A glutamate on a strand of the target, a bacterial plasmid stabilization system protein, sat at the center of the site studied here, flanked by hydrophobic side chains. All structures and binding outcomes below were computed, with no affinity measurements behind them.

Target sequence: MKYQVKPIKPRLSEYLNRYNLFEKWEKAKNFLANDLSHPSLNFEKIILKSTVFYSFRIDKKYRGICVLNKGRMEIILFTNHYK

Starting nanobody: QVQLQESGGGLVQTGGSLRLSCKASGRTFAINRMAWSRQAPGKQREFVASIRVFAPRAYYSGSVKGRFTVSRDNAKETVYLQMNDLKPEDSAVYYCAATVTVLLGGGFTRTDYWGRGTQVTVSS

Backbone model:
């Protein structure tokens, strides 16, 4: 199953730079585009107020949150684990 | 909020096969993963197999790998466990589980929903 990953917004790029995650994000983006089942992603459906979102790992500490719509993926935020 | 009903258990000879089914109902859109576990008398419940609902990937315990296959029919909201080359040590109550992951406050909460189980008995 393949999705076209939309360009991330500037605020998300700033986050990646701040935490030195750009190289790890590029690797995760390649898996997101080609193989959502790849074990390193730990791609997971999550629910917020009856709305479906998806989580994936960038590394052991950081995750991305995204939405899927008709073959496209939009990254909503990056986070280092909700406490 | 998620209900699970297992079926397909029974009595079978060593070397035989069985196919278990688990139908999910309720808030099935929220299910992240479905799994099979089993519990023999006097033992703790152990993981058997699981499958992710979206971008499916199957996982197996070492004791069943190569003999058991987990699969899912999305249209029927049903997960299956094909059990081949059954052995007496496979005798147990088999439980189906579904995991929902909810984002609440500052974190993820994973909730498991369990079925009532189905008995599998493998005779010598």
């Amino acid at each position: 199953m393949k999705y076209q990953v939309k360009p991330i917004k500037p605020r998300l790029s700033e986050y990646l730079n701040r935490y030195n995650l750009f190289e790890k994000w590029e690797k995760a983006k390649n898996f997101l585009a080609n193989d959502l089942s790849h074990p390193s992603l730990n791609f997971e459906k999550i629910i917020l107020k009856s709305t479906v979102f998806y989580s994936f790992r960038i590394d052991k500490k950081y995750r991305g949150i995204c939405v899927l719509n008709k073959g496209r993926m939009e990254i909503i935020l990056f986070t280092n684990h909700y406490k | 909020q998620v209900q699970l009903q297992e079926s397909g258990g029974g009595l079978v000879q060593t070397g035989g096969s069985l196919r278990l089914s688990c139908k999910a109902s309720g808030r099935t859109f929220a299910i992240n993963r479905m799994a099979w576990s089993r519990q023999a008398p006097g033992k703790q419940r152990e993981f058997v197999a699981s499958i992710r609902v979206f971008a499916p990937r199957a996982y197996y315990s070492g004791s069943v790998k190569g003999r058991f296959t987990v699969s899912r029919d999305n249209a029927k909201e049903t997960v299956y466990l094909q059990m081949n080359d059954l052995k007496p040590e496979d005798s147990a109550v088999y439980y189906c589980a579904a995991t929902v992951t909810v984002l609440l406050g500052g974190g993820f909460t994973r909730t498991d929903y369990w079925g009532r189980g189905t008995q599998v008995t493998v005779s010598s």

Numbering runs sequentially along each chain, without an antibody scheme. That glutamate, target Glu44, initially met binder Asn32 in CDR1 and Thr101 and Arg110 in CDR3. Each variant was built on, and compared with, the best design so far, called the incumbent.

## Variant 1

The F54L, T101V, R110S form of the binder was predicted to grip the target far less tightly. It had no reliable pose. Binder Phe54 in CDR2 had rested against target Met1, Tyr3, Leu36, Phe43, Tyr54 and Leu68. Shrinking it while removing the hydroxyl and charge that engaged target Glu44 plausibly weakened both areas.

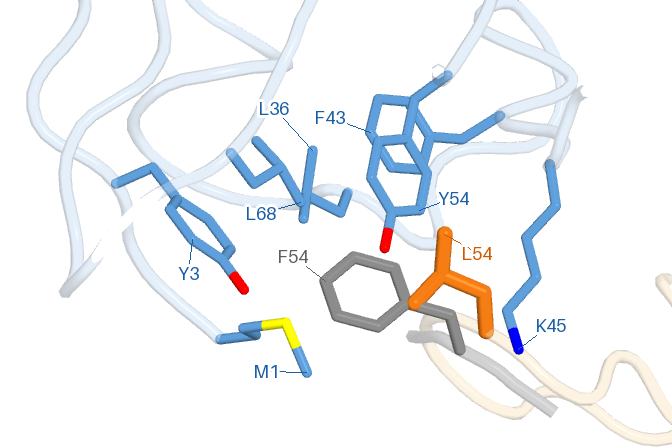
F54L near target Tyr3, Leu36, Phe43 and Tyr54, with the old side chain gray, the new one orange and target residues blue. Each close-up shows one of several predicted models, with close polar atoms joined by dashes; only those that persist from model to model count as bonds in the text.

## Variant 2

Our model suggested that F29T, L103P and F108R greatly hindered recognition of the target. No dependable pose emerged. Binder Phe29 had covered target Ile47 and Val52, and Leu103 had formed a backbone hydrogen bond with Ile47, which proline cannot donate. Binder Phe108 had touched target Ile46 and Arg63, where an arginine might be repelled.

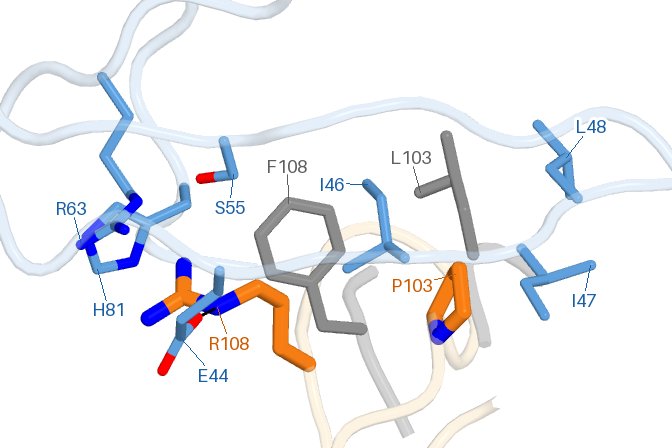
F108R and L103P near target Ile46, Ile47, Leu48 and Arg63.

## Variant 3

The computed effect of F54L, F108Y and R110V on binding was strongly negative. The pose was uncertain, leaving the cause open. The substitutions removed the binder's ring at 54, added a hydroxyl near target Ile46, and eliminated Arg110's salt bridge to target Glu44.

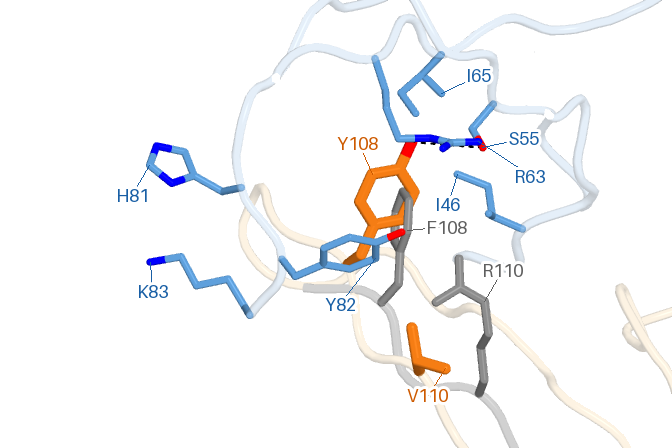
F108Y and R110V near target Ile46, Ser55, Arg63 and Tyr82.

## Variant 4

Carrying V102M and G107W, the binder was predicted to interact more weakly than the incumbent. It could not be placed confidently. The original CDR3 residues had only grazed target Ile47 and Tyr82, respectively, so lost contacts explained little. Extra bulk may have disturbed the loop.

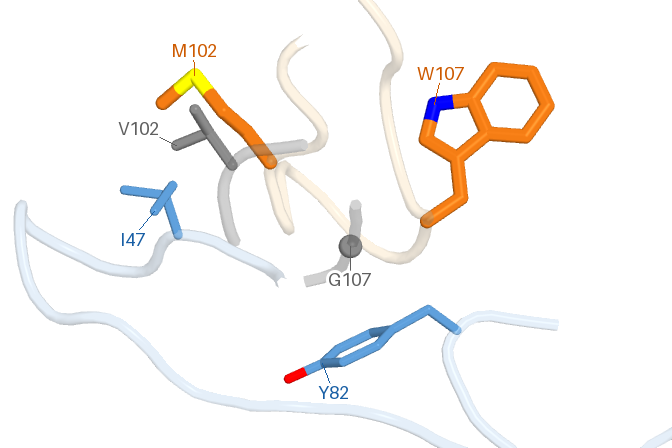
G107W and V102M near target Ile47 and Tyr82.

## Variant 5

The A55P, T101R, G107R form was predicted to grip more tightly and became the incumbent. Binder Arg101 replaced threonine's hydrogen bond to target Glu44 with a salt bridge and kept the backbone bond to Ile47. Pro55 added target Phe43 to alanine's contacts with Leu36 and Ser37, while Arg107 merely brushed Lys83.

Binder Arg110 lost its own bridge to Glu44, Arg52 its bond to the Phe43 backbone, and Arg57 its contact with Pro39. A better-placed charge may have outweighed these losses, though no substitution was tested alone.

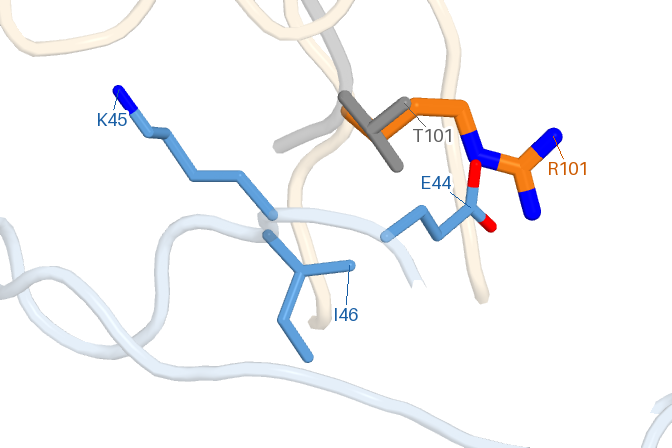
T101R near target Glu44, Lys45 and Ile46.

## Variant 6

Our model suggested that R52Y and G106N enhanced recognition, and both were carried forward. In CDR2, Arg52 had only skimmed target Ser37 and Phe43, whereas Tyr52 lay against Glu44. In CDR3, Asn106's amide bonded to the backbone of target Asn80, where glycine had made no lasting contact. Binder Arg57 also gained a hydrogen bond to the Phe43 backbone. Either substitution could have contributed.

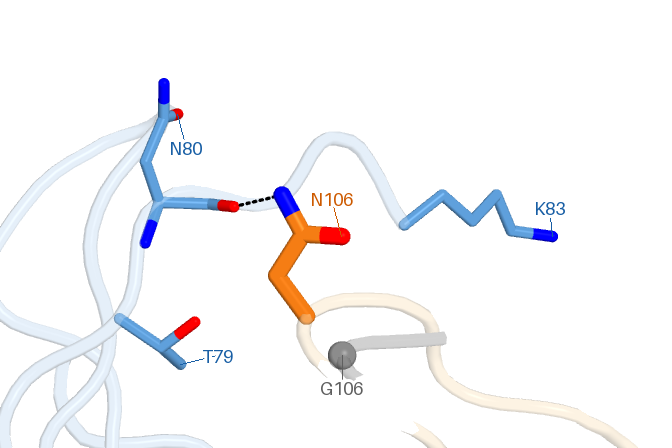
G106N near target Thr79, Asn80 and Lys83.

## Variant 7

The predicted effect of Y52R and L103Y on binding was about neutral, so the incumbent stayed. Binder Leu103 had touched target Ile46, Leu48 and Ile65. Tyrosine left Ile46 but reached Leu77 and Thr79, hydrogen-bonding to the latter. Restoring Arg52 gave up the packing against target Glu44, and the bonds from binder Arg57 and Asn106 disappeared. Gains and losses may have cancelled.

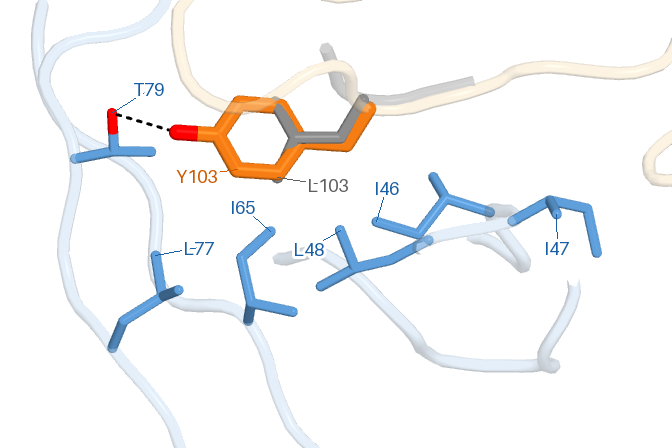
L103Y near target Leu48, Ile65, Leu77 and Thr79.

## Variant 8

Carrying L103F and L104E, the binder formed a stronger modelled interaction and became the incumbent. Phe103 kept the backbone bond to target Ile47 and traded Ile46 and Leu48 for Leu77 and Thr79, still touching Ile65. Binder position 104 made no persistent contact before or after, so the ring's fit to this largely nonpolar patch was the likelier, though unisolated, cause.

Binder Asn106 switched its hydrogen bond from target Asn80 to Thr79, while Phe29 slipped off Val52 and Val102 off Ile47.

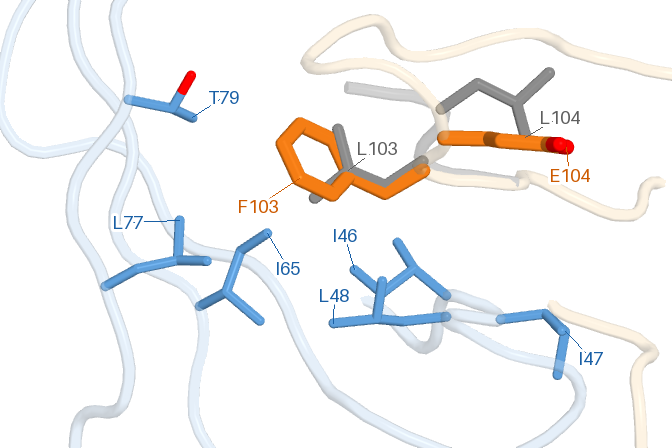
L103F and L104E near target Ile47, Ile65, Leu77 and Thr79.

## Variant 9

The F29D, Y52R, R101P form was expected to grip far less tightly. Binder Pro101 touched target Ile46 and retained the backbone bond to Ile47, but both the salt bridge and Tyr52's packing at Glu44 were gone. Asp29 kept its backbone bond to target Lys45 but no longer covered Ile47. Binder Phe103 also left Ile65 and Leu77, suggesting a wider loosening.

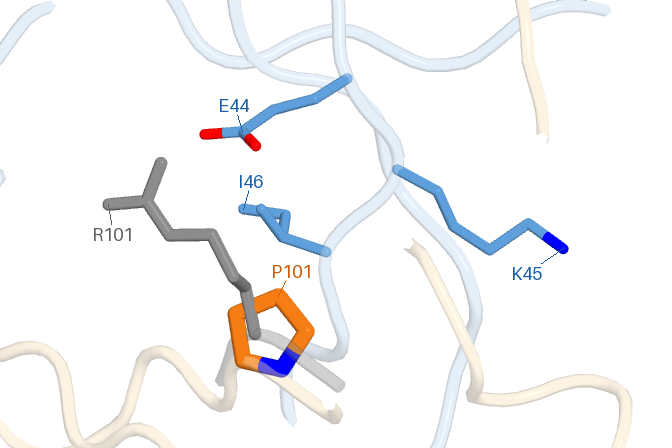
R101P near target Glu44, Lys45 and Ile46.

## Variant 10

Our model suggested that F54V and N106L hindered recognition. Of the hydrophobic cluster that binder Phe54 had contacted, valine reached only target Tyr54, probably because it was too short. Leu106 could not replace asparagine's hydrogen bond to target Thr79 and scarcely touched it.

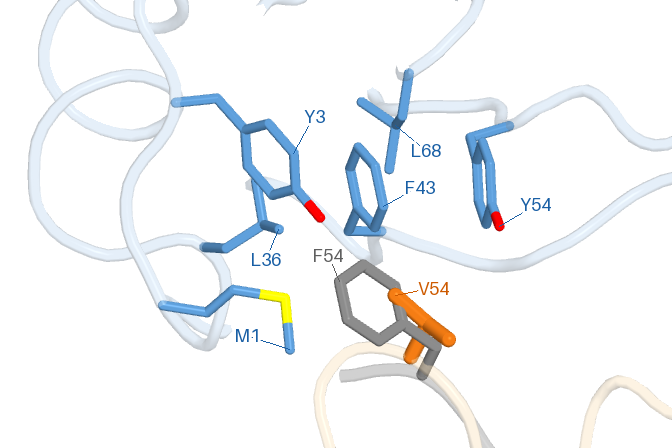
F54V near target Tyr3, Leu36, Phe43 and Tyr54.

## Variant 11

The computed effect of N32W and P55I on binding was strongly negative. No trustworthy pose was found. Binder Asn32 had hydrogen-bonded to target Glu44 and the Lys45 backbone, an arrangement that bulky tryptophan would struggle to copy. Isoleucine lacked the compact, rigid ring that Pro55 had set against target Leu36, Ser37 and Phe43.

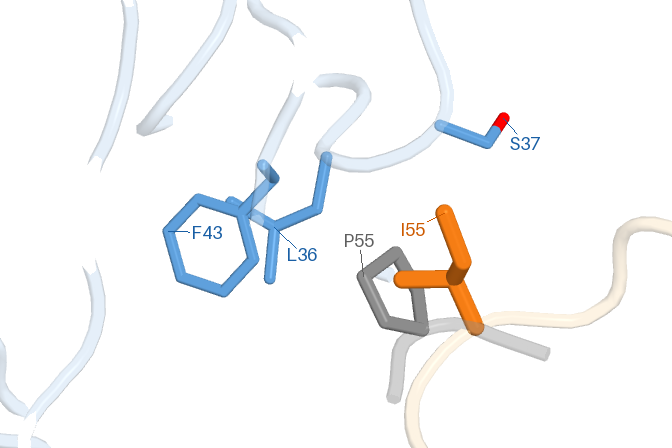
P55I near target Leu36, Ser37 and Phe43.

## Variant 12

Carrying I31Q and P55V, the binder was predicted to interact far more weakly than the incumbent. Its placement was again uncertain. Binder Ile31 had bonded to target Lys45 through its backbone, which glutamine could in principle also do. Altered loop shapes, including a branched residue replacing Pro55, were a possible explanation.

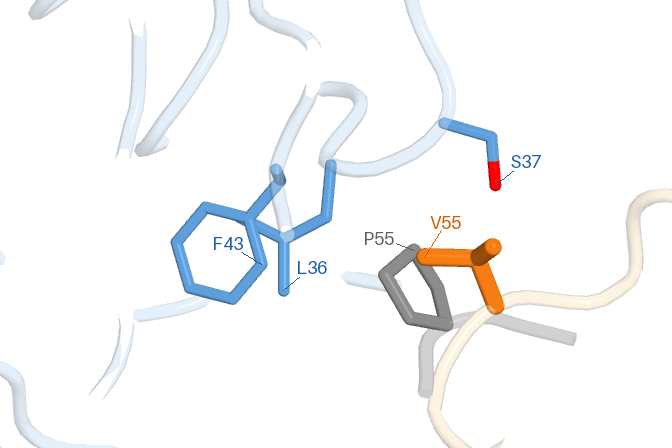
P55V, overlaid on the earlier design's pose, near target Leu36, Ser37 and Phe43.

## Variant 13

The N106L, F108Y form was predicted to grip far less tightly. Binder Leu106 lost the bond to target Thr79. Phe108 had nestled among target Ile46, Ser55, Arg63, Ile65 and His81, but tyrosine kept only Ile46 and His81, and binder Phe103 also left Ile65. The drop exceeded that of variant 10, which shared N106L, hinting that the added hydroxyl fitted poorly.

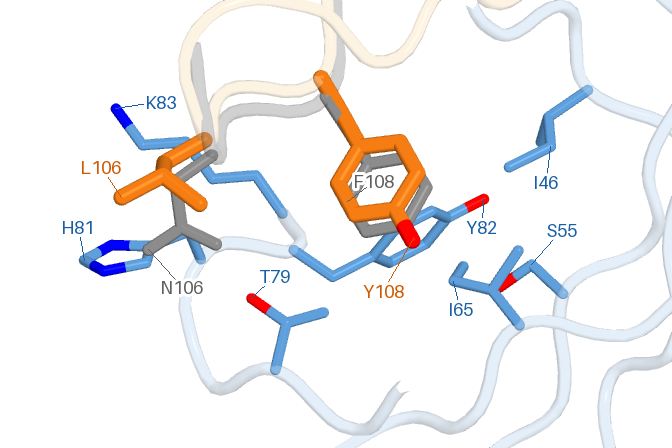
F108Y and N106L near target Ile46, Ile65, Thr79 and His81.

## Variant 14

Our model suggested that F29E and F103T greatly hindered recognition. Binder Glu29 preserved phenylalanine's contacts with target Lys45 and Ile47. Thr103, however, touched only Leu48, losing the Ile47 backbone bond and the packing against Ile65, Leu77 and Thr79. Binder Ile31 and Asn32 also lost their backbone bonds to Lys45. The small, polar threonine probably anchored CDR3 poorly.

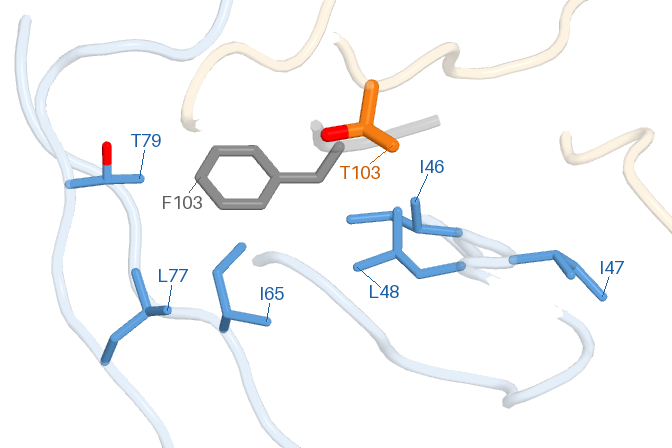
F103T near target Ile47, Leu48, Ile65 and Leu77.

## Variant 15

The predicted effect of A30I, N32Y and R107K on binding was strongly negative. No convincing pose resulted. Binder Ala30 had lain against target Ile47 and Asn32 had bonded to Glu44 and Lys45, so enlarging both may have crowded the strand. R107K conserved a charge at the interface's edge.

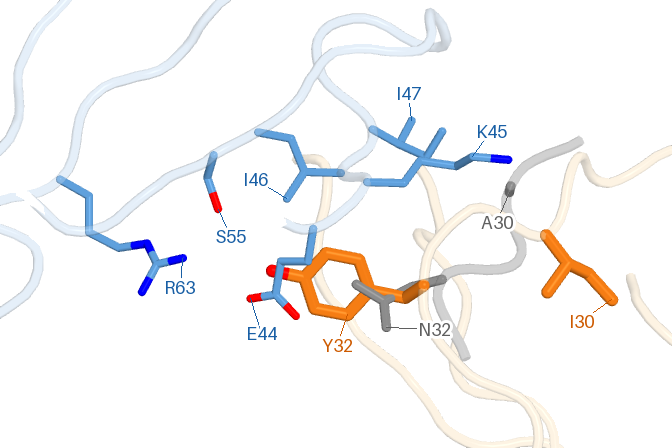
A30I and N32Y, overlaid on the earlier design's pose, near target Glu44, Lys45 and Ile47.

## Variant 16

Carrying F54E and R107H, the binder formed a weaker modelled interaction than the incumbent. Binder Glu54 touched and hydrogen-bonded to target Tyr54 but abandoned the rest of the cluster, probably a poor place for a charge. Position 107 stayed peripheral, grazing target His81 instead of Lys83.

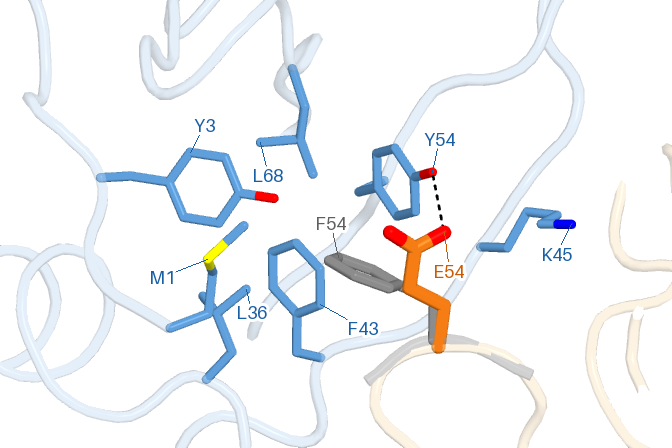
F54E near target Tyr3, Leu36, Phe43 and Tyr54.

## The resulting design

Variant 8 was best overall, carrying R52Y, A55P, T101R, L103F, L104E, G106N and G107R. It had a confidently modelled interface and far better predicted binding than the start.

Final sequence: QVQLQESGGGLVQTGGSLRLSCKASGRTFAINRMAWSRQAPGKQREFVASIYVFPPRAYYSGSVKGRFTVSRDNAKETVYLQMNDLKPEDSAVYYCAATVRVFEGNRFTRTDYWGRGTQVTVSS

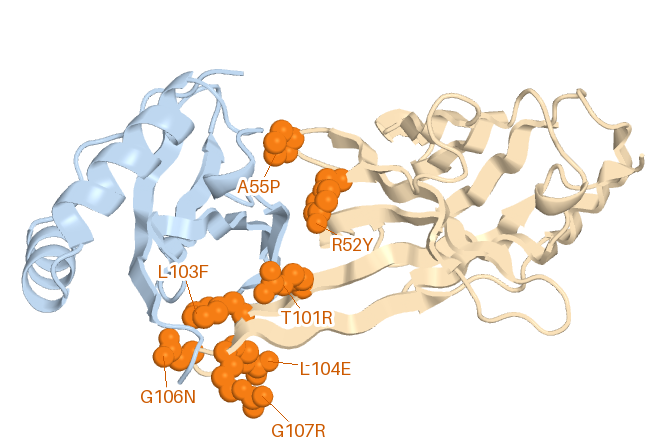
The whole final complex, with the target pale blue, the binder pale orange and side chains differing from the start as orange spheres.

## What the target wanted

The predictions favored backbone hydrogen bonds to target Lys45 and Ile47, with Glu44 met by binder Arg101's charge, Asn32's amide and Tyr52's ring. They favored phenylalanine at binder positions 54 (against target Leu36, Phe43 and Tyr54), 103 (Ile65 and Leu77) and 108 (Ile46 and Ile65). Nonpolar cover for target Ile47 from positions 29 and 30, proline at 55 and a hydrogen-bonding side chain at 106 completed the interface.

The predictions argued against smaller or charged residues at 54, bulky aromatics at 32, branched residues at 55, proline at 101 or 103, threonine at 103, leucine at 106, and tyrosine or arginine at 108. Because every variant combined substitutions, each single-position preference remained an inference.